# An antibody Fv against a death-on-curing family toxin from Gemmata

The target is a type II toxin-antitoxin system death-on-curing family toxin from Gemmata sp. JC673: MTFLTVEQILEIHTEVIRLHGGDPAVHDHGLIESAAYQPQATFDGRYLNPTLPDMASALGFSLTSNHGFKDGNKRIGFTAMDVFLRLNGYKVEADVDDAERVALAVAAHQMNRNDFTEWVRAHIVPLTTE

The starting Fv, heavy then light chain, each numbered sequentially: VH: EVQLVESGGGLVQPGGSLRLSCAASGFTLSSYEMHWVRQAPGKGLEWVAYIRTGTSAISYADSVKGRFTISADTSKNTAYLQMNSLRAEDTAVYYCARDEAGGLVPSSKFYWGQGTLVTVSS VL: DIQMTQSPSSLSASVGDRVTITCRASQSILIFLAWYQQKPGKAPKLLIYSFDTLESGVPSRFSGSRSGTDFTLTISSLQPEDFATYYCQQSFLGPVTFGQGTKVEIK

A model of the two together, with the target as the first chain:
């Protein structure tokens, strides 16, 4: 299992801002650190998010809803989640408008973690093999 | 339809100058990063410079710093590469490219123009 | 800067052959790798971005894969129109960099 570091998430956010615009400033570095840790969080030697969809949703949800960046929180949430999945042999496959609706709902605190996790589970697929 | 048309190439003596243009159509230039990439005859691709007019972000390859200037005129939807103090090793086809992304999961990918040839020779 | 080391520099293959081209990044670029095809006298054409995603209109015989910092372009069954030079590109960190190119010759 390959996890994203805080440094890698910051680098991905820089790319998000470069491509889509916005202010690259960080509001709260601790919120970014907290989100980055979620996929690998453990209790009593077991992952709190035990499956790949659980880990991916924890990352995407936390980055989107914690608001650690000035701009691009919605985009960094989905981008980092998809990068994490691709590093681990999967990807998000969803209609763009549906993904936007879900990202907005998470950012507005109108979708909880469990509902977001079910959406992720329904929209991840293995990477294309030869 | 998205198009990038480069112009301004030609034959120039060492030490001379040329100004390349990249006329964009089908999109608003200020919404994207615009790049120049060159290719010497029989050689690979070498990145030269980029500009993002919305943020005034500009960067150059070390090989051209101080000699080349990238700019844009958003009213003409055109990017430019001013090339000064030209050397024989600057001989290449010069491409402009738009760096684009899609959806919520961005990825950097170039859309290329057809190129314009610059020959630096006595 | 991130160096992209591409191999082989050239290869010869017959129509119908499976062809693989590799590109190694000098440090992690995560998923941010693109592949371009260039025919003589033409501009590069995007084949694959985000290491495995085919650009619209690209035949399904083209595919991309990743193992750490090693990226592979595969042509499952080489066609006469696939005679070209192929380049990898990273755009994740620092200035954009390209691999040196792989010339594919059809025999």
């Amino acid at each position: 299992m390959t996890f994203l570091t805080v440094e890698q998430i910051l680098e991905i956010h820089t790319e998000v801002i470069r491509l889509h615009g916005g202010d690259p400033a960080v509001h709260d570095h601790g919120l970014i650190e907290s989100a980055a840790y979620q996929p690998q969080a453990t209790f009593d030697g077991r992952y709190l998010n035990p499956t790949l969809p659980d880990m991916a949703s924890a990352l995407g949800f936390s980055l989107t809803s914690n608001h650690g960046f000035k701009d691009g929180n919605k985009r960094i949430g989905f981008t980092a989640m998809d990068v994490f999945l691709r590093l681990n042999g999967y990807k998000v496959e969803a209609d763009v408008d549906d993904a936007e609706r879900v990202a907005l709902a998470v950012a507005a605190h109108q979708m909880n973690r469990n509902d977001f996790t079910e959406w992720v589970r329904a929209h991840i697929v293995p990477l294309t093999t030869e | 339809e998205v198009q990038l048309v480069e112009s301004g190439g030609g034959l120039v003596q060492p030490g001379g100058s040329l100004r390349l243009s990249c006329a964009a159509s089908g999109f608003t230039l200020s919404s994207y990063e615009m790049h120049w990439v060159r290719q010497a005859p029989g050689k690979g691709l070498e990145w030269v410079a980029y500009i993002r007019t919305g943020t005034s972000a500009i960067s150059y390859a070390d090989s051209v710093k101080g000699r080349f200037t990238i700019s844009a005129d958003t009213s003409k939807n055109t990017a430019y590469l001013q090339m000064n103090s030209l050397r024989a090793e600057d001989t290449a086809v010069y491409y402009c490219a738009r760096d684009e992304a899609g959806g919520l999961v961005p990825s950097s990918k170039f859309y290329w123009g057809q190129g314009t040839l610059v020959t630096v020779s006595s | 800067d991130i160096q992209m080391t591409q191999s082989p520099s050239s290869l010869s293959a017959s129509v119908g052959d499976r062809v693989t081209i590799t590109c190694r990044a000098s440090q992690s670029i995560l998923i941010f790798l693109a592949w371009y095809q260039q025919k003589p006298g033409k501009a590069p054409k995007l084949l694959i971005y985000s290491f495995d995603t085919l650009e619209s209109g690209v035949p399904s015989r083209f595919s991309g894969s990743r193992s750490g910092t090693d990226f592979t372009l595969t042509i499952s069954s080489l066609q006469p129109e696939d005679f070209a030079t192929y380049y990898c590109q990273q755009s994740f960190l620092g200035p954009v960099t390209f691999g040196q190119g792989t010339k594919v010759e059809i025999k």

Structures and binding effects alike were computed by a model; nothing here was measured.

## Light-chain loops: CDR-L1, CDR-L2 and CDR-L3

The first variant carried light-chain p.Ile31Leu and p.Asp52Leu. Its predicted binding was far weaker than that of the parent sequence, here the starting design, which was therefore kept. In the parent, Ile31 lay against the target's Val83 and Arg86, while Asp52 formed a salt bridge with Arg86. The model gave no dependable placement for either leucine. Losing the negative charge opposite Arg86 may have contributed, but the mutations were not separated.

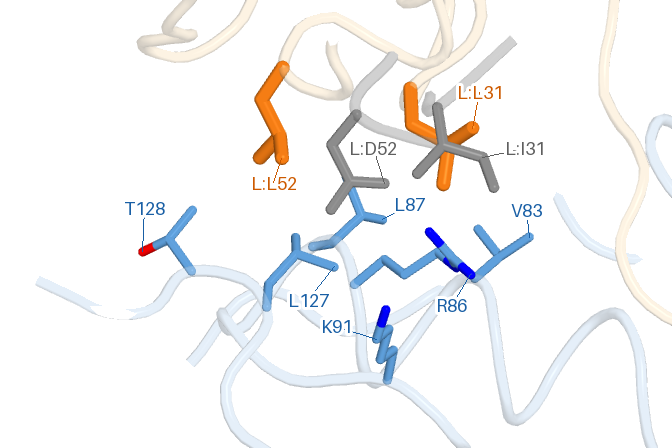
Light-chain p.Ile31Leu and p.Asp52Leu near target Val83, Arg86, Leu87, Lys91, Leu127 and Thr128, with old side chains gray, new ones orange and target residues blue. Here and below, any dashes link polar atoms that lie close in one sampled model; a bond that most other predictions lack is treated as absent in the text.

The next variant combined light-chain p.Phe51Gln and p.Phe92Trp. It was predicted to bind far worse, and the parent sequence stayed unchanged. Phe51 had covered the target's Arg86 and Leu127, and Phe92 had rested on Glu11 and Ile12. Again the new contacts could not be modelled reliably. Polar glutamine is probably a poorer neighbor for Leu127 than phenylalanine, though the tryptophan may also have played a part.

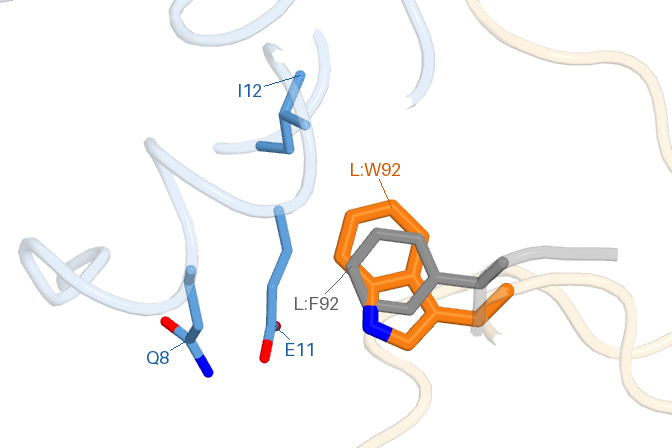
Light-chain p.Phe92Trp with target Gln8, Glu11 and Ile12.

Light-chain p.Phe92Tyr and p.Val96Tyr were then tried together. Predicted binding was stronger, and both mutations were carried into the parent sequence. Tyr92 kept Phe92's contact with the target's Glu11 and added a hydrogen bond to it, but no longer touched Ile12. Val96 had made no steady contact; Tyr96 hydrogen-bonded to Glu15 and Arg18 and lay against Arg18. Heavy-chain Tyr50 also came to rest on Arg18, while heavy-chain Asp99 lost its salt bridge there. The likely advantage was that tyrosine offers both an aromatic ring and a polar hydroxyl to these charged residues.

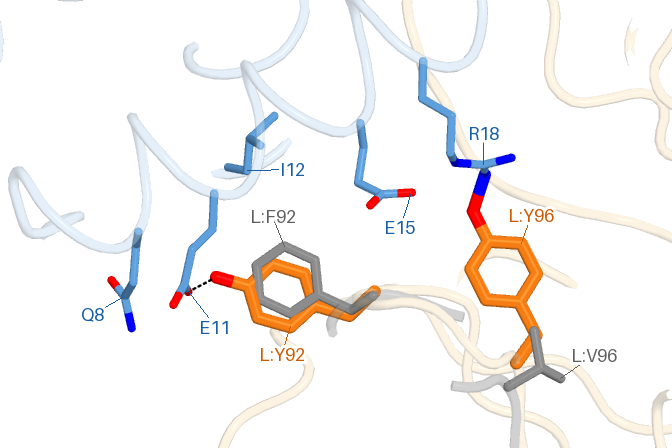
Light-chain p.Phe92Tyr and p.Val96Tyr with target Gln8, Glu11, Ile12, Glu15 and Arg18.

## Around Arg18: CDR-H1, CDR-H3 and the light chain

Heavy-chain p.Ala101Ile was paired with light-chain p.Leu30Met. The pair was predicted to be severely damaging, so the parent sequence was retained. Ile101 still touched the target's Leu19, as Ala101 had. Met30 kept Leu30's contacts with Gln8, Ile12, Val83 and Leu87, losing only Leu4, and heavy-chain Val105 gained contact with Thr79. These modest changes do not explain so large a drop.

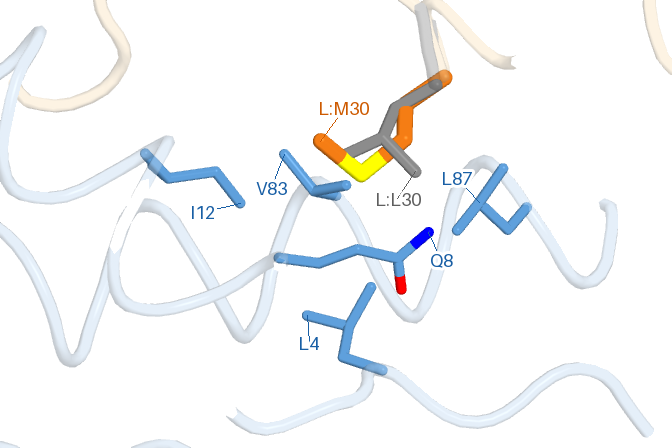
Light-chain p.Leu30Met with target Leu4, Gln8, Ile12, Val83 and Leu87.

Light-chain p.Phe32Leu and p.Tyr96Phe followed. Predicted affinity decreased sharply, and neither mutation was kept. Phe32 had lain against the target's Val83, and Tyr96 had held Glu15 and Arg18 through hydrogen bonds. No trustworthy position was modelled for either replacement. Phenylalanine lacks tyrosine's hydroxyl, so the loss of polar contact with Arg18 is a plausible factor, although the change at position 32 cannot be excluded.

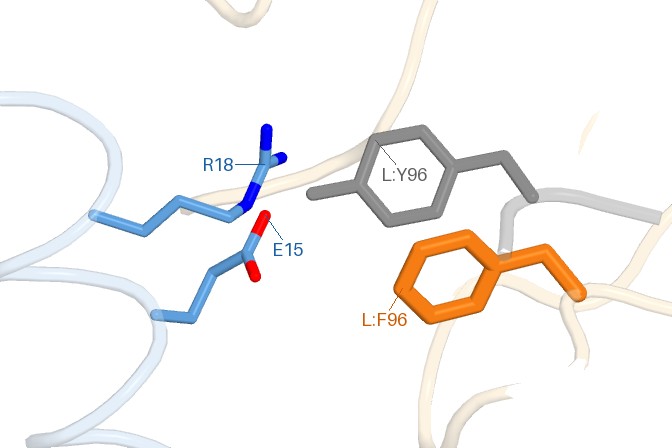
Light-chain p.Tyr96Phe with target Glu15 and Arg18.

A variant with heavy-chain p.Glu33Asp and p.Val105Gln was predicted to bind far worse than the parent sequence, which remained in place. Asp33 preserved Glu33's salt bridge with the target's Arg18 and also rested against it. Gln105 only grazed Asp82 and Arg86, where Val105 had made firmer contact with Asp82. Heavy-chain Asp99 regained a salt bridge with Arg18, but light-chain Tyr96 no longer lay against that residue. The contacts leave the size of the loss unexplained.

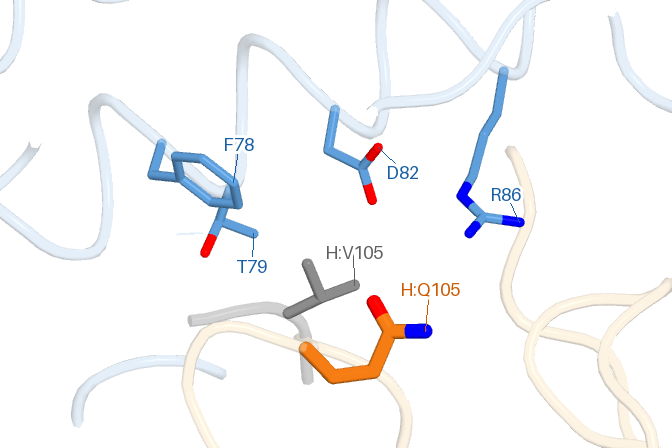
Heavy-chain p.Val105Gln with target Phe78, Thr79, Asp82 and Arg86.

## The CDR-H3 center, CDR-H2 and CDR-L3

Heavy-chain p.Gly103Tyr was combined with light-chain p.Tyr92Asn. Predicted binding was weaker, and the parent sequence was unchanged. Gly103 had made backbone hydrogen bonds to the target's His20 and Arg75; Tyr103 instead lay against Arg75 and Phe78. Asn92 made only slight contact with Glu11 and Glu15, losing Tyr92's hydrogen bond to Glu11. Light-chain Leu30 lost Leu4, and light-chain Arg66 its hydrogen bond to the backbone of Leu87. Asparagine, being smaller and without an aromatic ring, probably covered Glu11 less well.

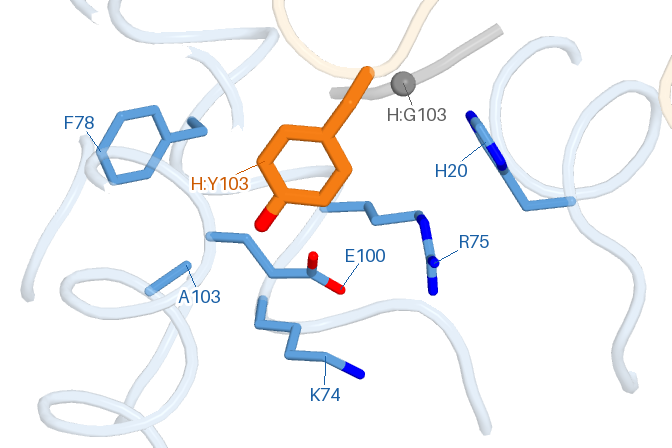
Heavy-chain p.Gly103Tyr with target His20, Lys74, Arg75, Phe78, Glu100 and Ala103.

Next came heavy-chain p.Arg52Leu with light-chain p.Leu93Ser. The combination was predicted to be strongly damaging, and the parent sequence stood. Arg52 had contacted the target's Leu19 and hydrogen-bonded to its backbone; Leu52 merely skimmed Ile17, Arg18 and Gly21. Ser93 replaced Leu93's contact with Glu11 by a hydrogen bond. Heavy-chain Val105 and Pro106 gained contacts with Thr79 and Val16. Leucine cannot supply arginine's side-chain hydrogen bond, but that alone does not account for the large loss.

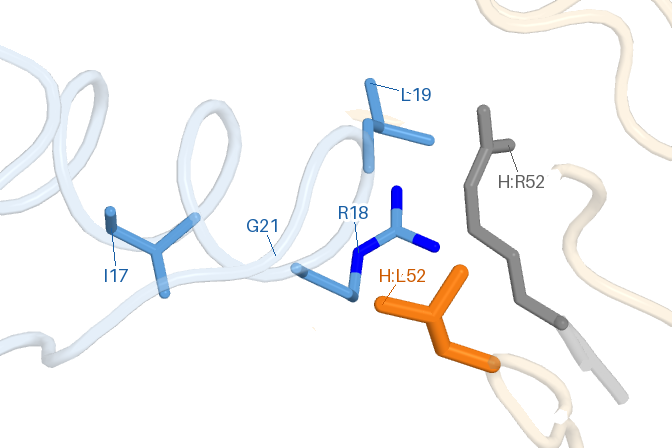
Heavy-chain p.Arg52Leu with target Ile17, Arg18, Leu19 and Gly21.

## Charged and polar contacts: CDR-H2, CDR-L2 and both CDR3 loops

Heavy-chain p.Gly54Arg and light-chain p.Thr53Asp were introduced together. They were predicted to be advantageous, and both entered the parent sequence. Gly54 had no steady contact; Arg54 lightly touched the target's Leu19 and His20. Thr53's hydrogen bond to Arg86 gave way to Asp53's salt bridges with Arg86 and Lys91, while the neighboring light-chain Asp52 lost its own bridge to Arg86. An acidic side chain between two positive target residues is a plausible source of the gain, though Arg54 may have shared in it.

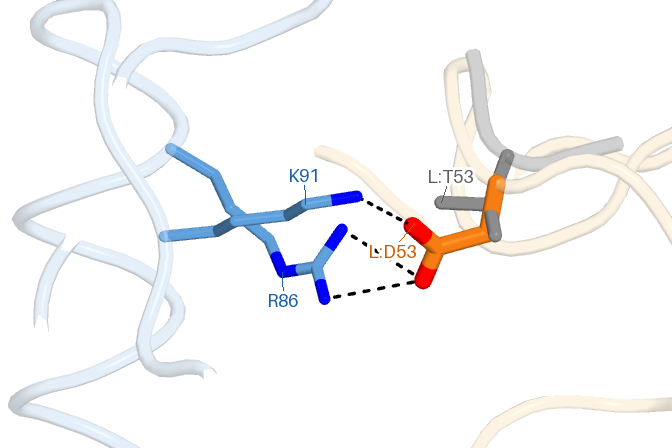
Light-chain p.Thr53Asp with target Arg86 and Lys91.

Heavy-chain p.Ser107Tyr and light-chain p.Leu93Arg were tested as a pair. Predicted affinity increased, and both were carried forward. Ser107 had no steady partner, whereas Tyr107 formed a hydrogen bond with the target's Asp82. Leu93 had barely met Glu11; Arg93 lay against it and formed a salt bridge. Heavy-chain Leu104 also gained contacts with Lys74, Arg75 and Ala103. Opposite charges at Arg93 and Glu11 probably helped, but the two mutations' shares are unknown.

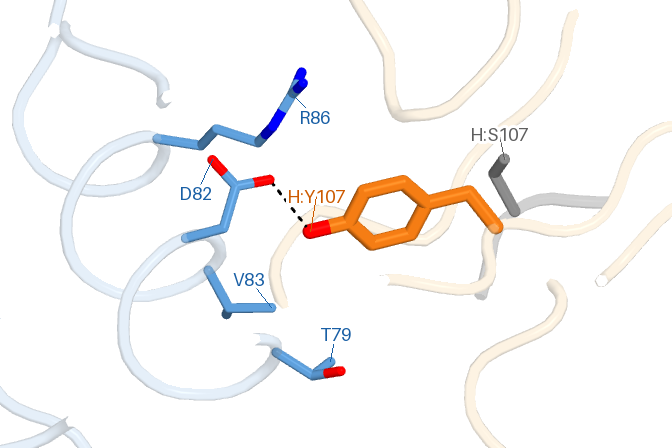
Heavy-chain p.Ser107Tyr with target Thr79, Asp82, Val83 and Arg86.

Three mutations followed: heavy-chain p.Val105Asn, light-chain p.Asp52His and light-chain p.Tyr96Glu. Together they were predicted to be tolerated, with affinity essentially unchanged, and the parent sequence was kept. Asn105 only brushed the target's Phe78, Thr79 and Asp82, which Val105 had covered more firmly. His52 retained Asp52's contact with Leu127. Glu96 exchanged Tyr96's contacts with Glu15 and Arg18 for a salt bridge with Arg18, and heavy-chain Leu104 lost Lys74. That new charge pairing may have offset losses elsewhere.

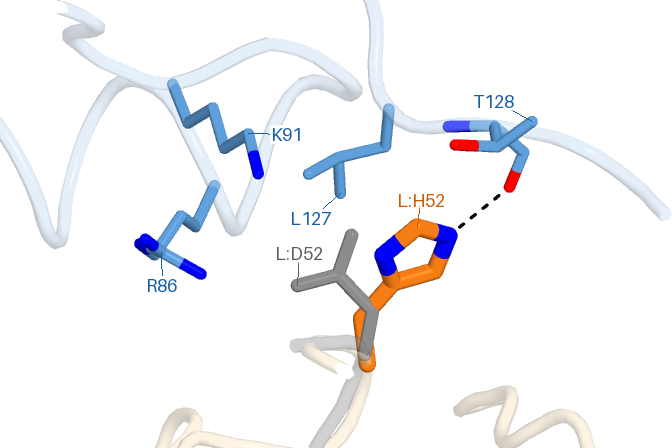
Light-chain p.Asp52His with target Arg86, Lys91, Leu127 and Thr128.

The variant bearing light-chain p.Asp53Tyr and p.Tyr92Lys was predicted to bind far worse, leaving the parent sequence as it was. Tyr53 still lay against the target's Arg86 and Lys91 but gave up both of Asp53's salt bridges. Lys92 formed a salt bridge with Glu11 in place of Tyr92's packing. In the light chain, Ser50 gained a backbone hydrogen bond to Arg86 and Phe51 a contact with it, while Asp52 lost Leu127. Tyrosine's lack of negative charge probably suited the Arg86 and Lys91 pair poorly.

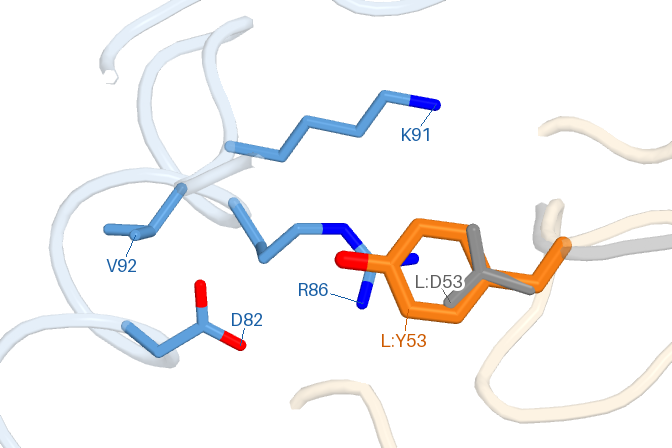
Light-chain p.Asp53Tyr with target Asp82, Arg86, Lys91 and Val92.

## CDR-H2 and CDR-H3 over Leu19 and His20

Heavy-chain p.Arg52Leu returned, now with p.Ala101Tyr and p.Gly103Ser in the same chain. Predicted binding was stronger, and all three joined the parent sequence. Leu52 kept contact with the target's Leu19 but lost Arg52's hydrogen bond to its backbone. Ala101 had touched Leu19 and made a backbone hydrogen bond to His20; Tyr101 covered both residues and its side chain hydrogen-bonded to Leu19's backbone. The backbone hydrogen bond at position 103 moved from His20 to Arg75. Heavy-chain Tyr50 gained a hydrogen bond to Arg18, and Arg54 gained them to the backbones of Leu19 and His20, while Thr55 lost Gly21. Tyrosine's larger, partly polar surface may have helped at 101, but the trio was not dissected.

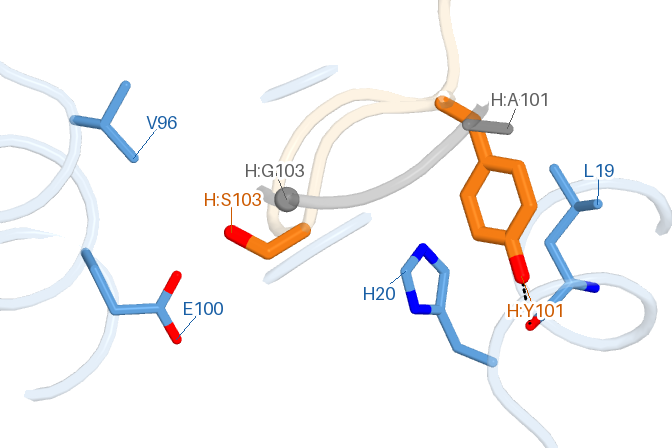
Heavy-chain p.Ala101Tyr and p.Gly103Ser with target Leu19, His20, Val96 and Glu100.

Heavy-chain p.Thr55Leu and p.Tyr101Ile came next. Predicted affinity was practically unchanged, so the parent sequence was retained. Leu55 settled against the target's His20 and Gly21, where Thr55 had made only loose contacts. Ile101 still covered Leu19 but lost Tyr101's contact with His20 and its hydrogen bond to Leu19's backbone. Heavy-chain Ser103 gained a hydrogen bond to Glu100. The extra nonpolar contact from Leu55 may have balanced what was lost at 101.

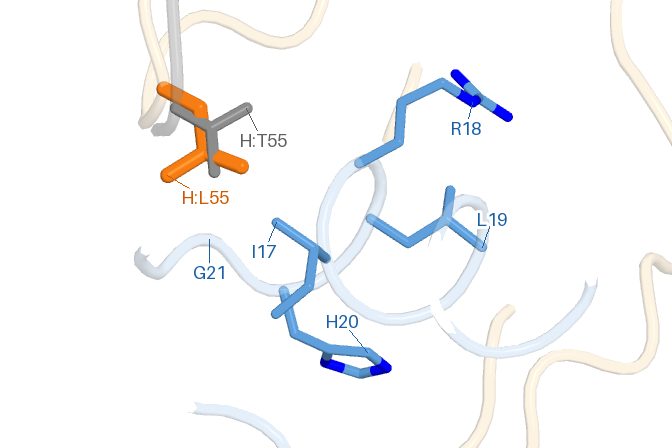
Heavy-chain p.Thr55Leu with target Ile17, Arg18, Leu19, His20 and Gly21.

A triple variant changed the heavy chain alone: p.Leu52Lys, p.Ser103His and p.Leu104Gln. It was predicted to bind worse, and the parent sequence held. Lys52 replaced Leu52's contact with the target's Leu19 by a hydrogen bond to its backbone. His103 rested on Val96, losing Ser103's backbone hydrogen bond to Arg75. Gln104 kept Leu104's backbone hydrogen bond to Thr79 but none of its contacts with Lys74, Arg75, Phe78, Ala99 and Ala103. Other heavy-chain contacts shifted too: Tyr50, Tyr101 and Gly102 lost hydrogen bonds to Arg18, Leu19 and His20, while Val105 gained Asp82 and Tyr107 gained Arg86. Polar glutamine probably suited this largely nonpolar pocket less well than leucine.

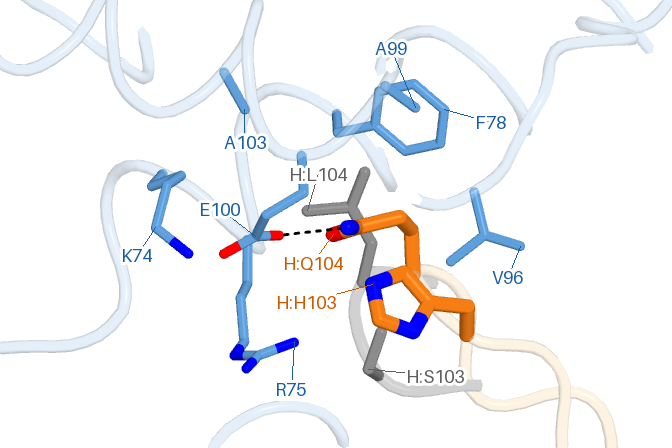
Heavy-chain p.Leu104Gln and p.Ser103His with target Lys74, Arg75, Phe78, Val96, Ala99, Glu100 and Ala103.

Heavy-chain p.Arg54Ser and p.Tyr101Pro were joined by light-chain p.Tyr92Trp. Predicted binding was far weaker, and none was adopted. Ser54 lost Arg54's hydrogen bonds to the backbones of the target's Leu19 and His20. Pro101 kept only Tyr101's contact with Leu19, whereas Trp92 held Glu11 and added Ile12. In the heavy chain, Gly102 lost its backbone hydrogen bond to His20, Pro106 lost Val16 and Tyr107 lost its packing against Asp82; light-chain Arg66 gained Leu87. Serine is probably too short to replace arginine's reach, but the loss cannot be assigned to one mutation.

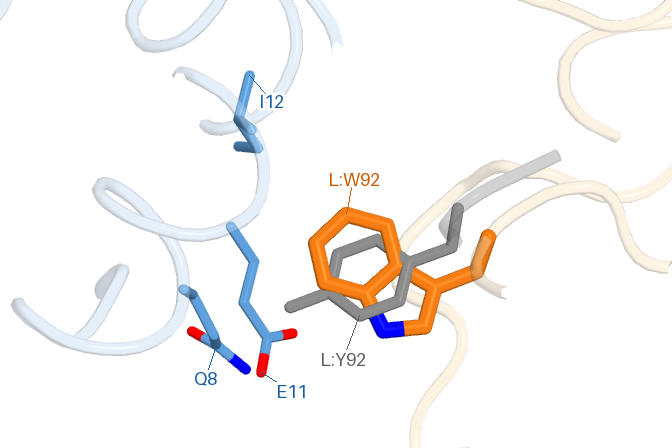
Light-chain p.Tyr92Trp with target Gln8, Glu11 and Ile12.

The last variant combined heavy-chain p.Leu52Arg and p.Tyr107Ser with light-chain p.Tyr96Thr. It was predicted to be severely damaging, and the parent sequence remained. Arg52 kept contact with the target's Leu19 and added hydrogen bonds to the backbones of Arg18 and Leu19. Ser107 lost every contact Tyr107 had made with Asp82, Val83 and Arg86, and Thr96 lost Tyr96's hydrogen bonds to Glu15 and Arg18. Heavy-chain Tyr50 also released Arg18, and Leu104 released Arg75. The smaller side chains at 107 and 96 probably left much of the surface uncovered.

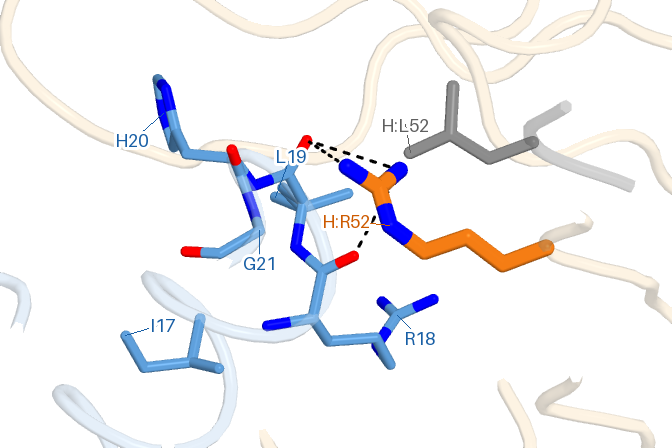
Heavy-chain p.Leu52Arg with target Ile17, Arg18, Leu19, His20 and Gly21.

## The resulting design

The best design overall was the parent sequence established by heavy-chain p.Arg52Leu, p.Ala101Tyr and p.Gly103Ser, on top of the earlier accepted mutations. Its predicted binding was far stronger than that of the starting Fv.

The final Fv, heavy then light chain: VH: EVQLVESGGGLVQPGGSLRLSCAASGFTLSSYEMHWVRQAPGKGLEWVAYILTRTSAISYADSVKGRFTISADTSKNTAYLQMNSLRAEDTAVYYCARDEYGSLVPYSKFYWGQGTLVTVSS VL: DIQMTQSPSSLSASVGDRVTITCRASQSILIFLAWYQQKPGKAPKLLIYSFDDLESGVPSRFSGSRSGTDFTLTISSLQPEDFATYYCQQSYRGPYTFGQGTKVEIK

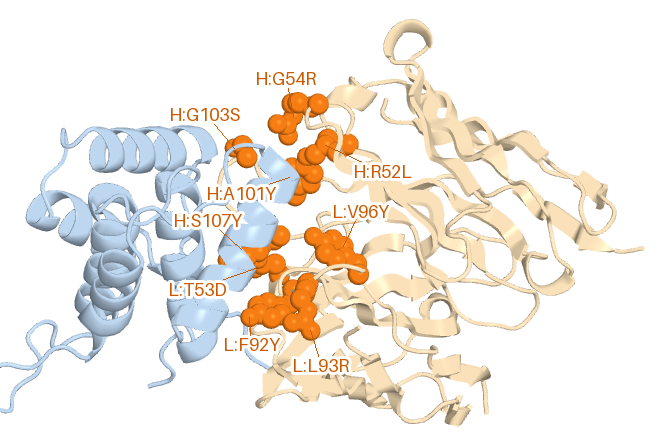
The whole final complex, with the target pale blue, the binder pale orange and the side chains that differ from the start shown as orange spheres.

## What this target wants from a binder

The predictions favor matching the target's charges. Light-chain Asp53 suited Arg86 and Lys91, and Arg93 suited Glu11. At Arg18, heavy-chain Glu33 and Tyr50 worked alongside light-chain Tyr96. Glutamate at 96 was tolerated in combination, while phenylalanine and threonine appeared only in much weaker variants, so a polar group able to engage Arg18 seems desirable there.

Light-chain position 92 favored tyrosine against Glu11; asparagine, lysine and tryptophan all appeared in weaker combinations. The nonpolar light-chain residues Leu30, Ile31, Phe32 and Phe51 are best left alone, though each was changed only alongside another residue. Asp52 became less critical in the predictions once Asp53 was present, since histidine was then tolerated.

In the heavy chain, the predictions favor a nonpolar Leu104 among Phe78, Ala99 and Ala103, and a large, polar aromatic Tyr107 beside Asp82. Arg54 appears useful for reaching the backbones of Leu19 and His20. Tyr101 covers the same residues, but isoleucine matched it when paired with Leu55. Position 52 remains unsettled: leucine occurred in both a much weaker and a stronger variant.

What to avoid, on these predictions, is removing charge opposite Arg86 and Lys91, placing polar side chains in the Leu104 pocket, or shrinking the tyrosines at heavy-chain 107 and light-chain 96. Because nearly every mutation was tested in company, single changes at these positions would be the most informative next comparison.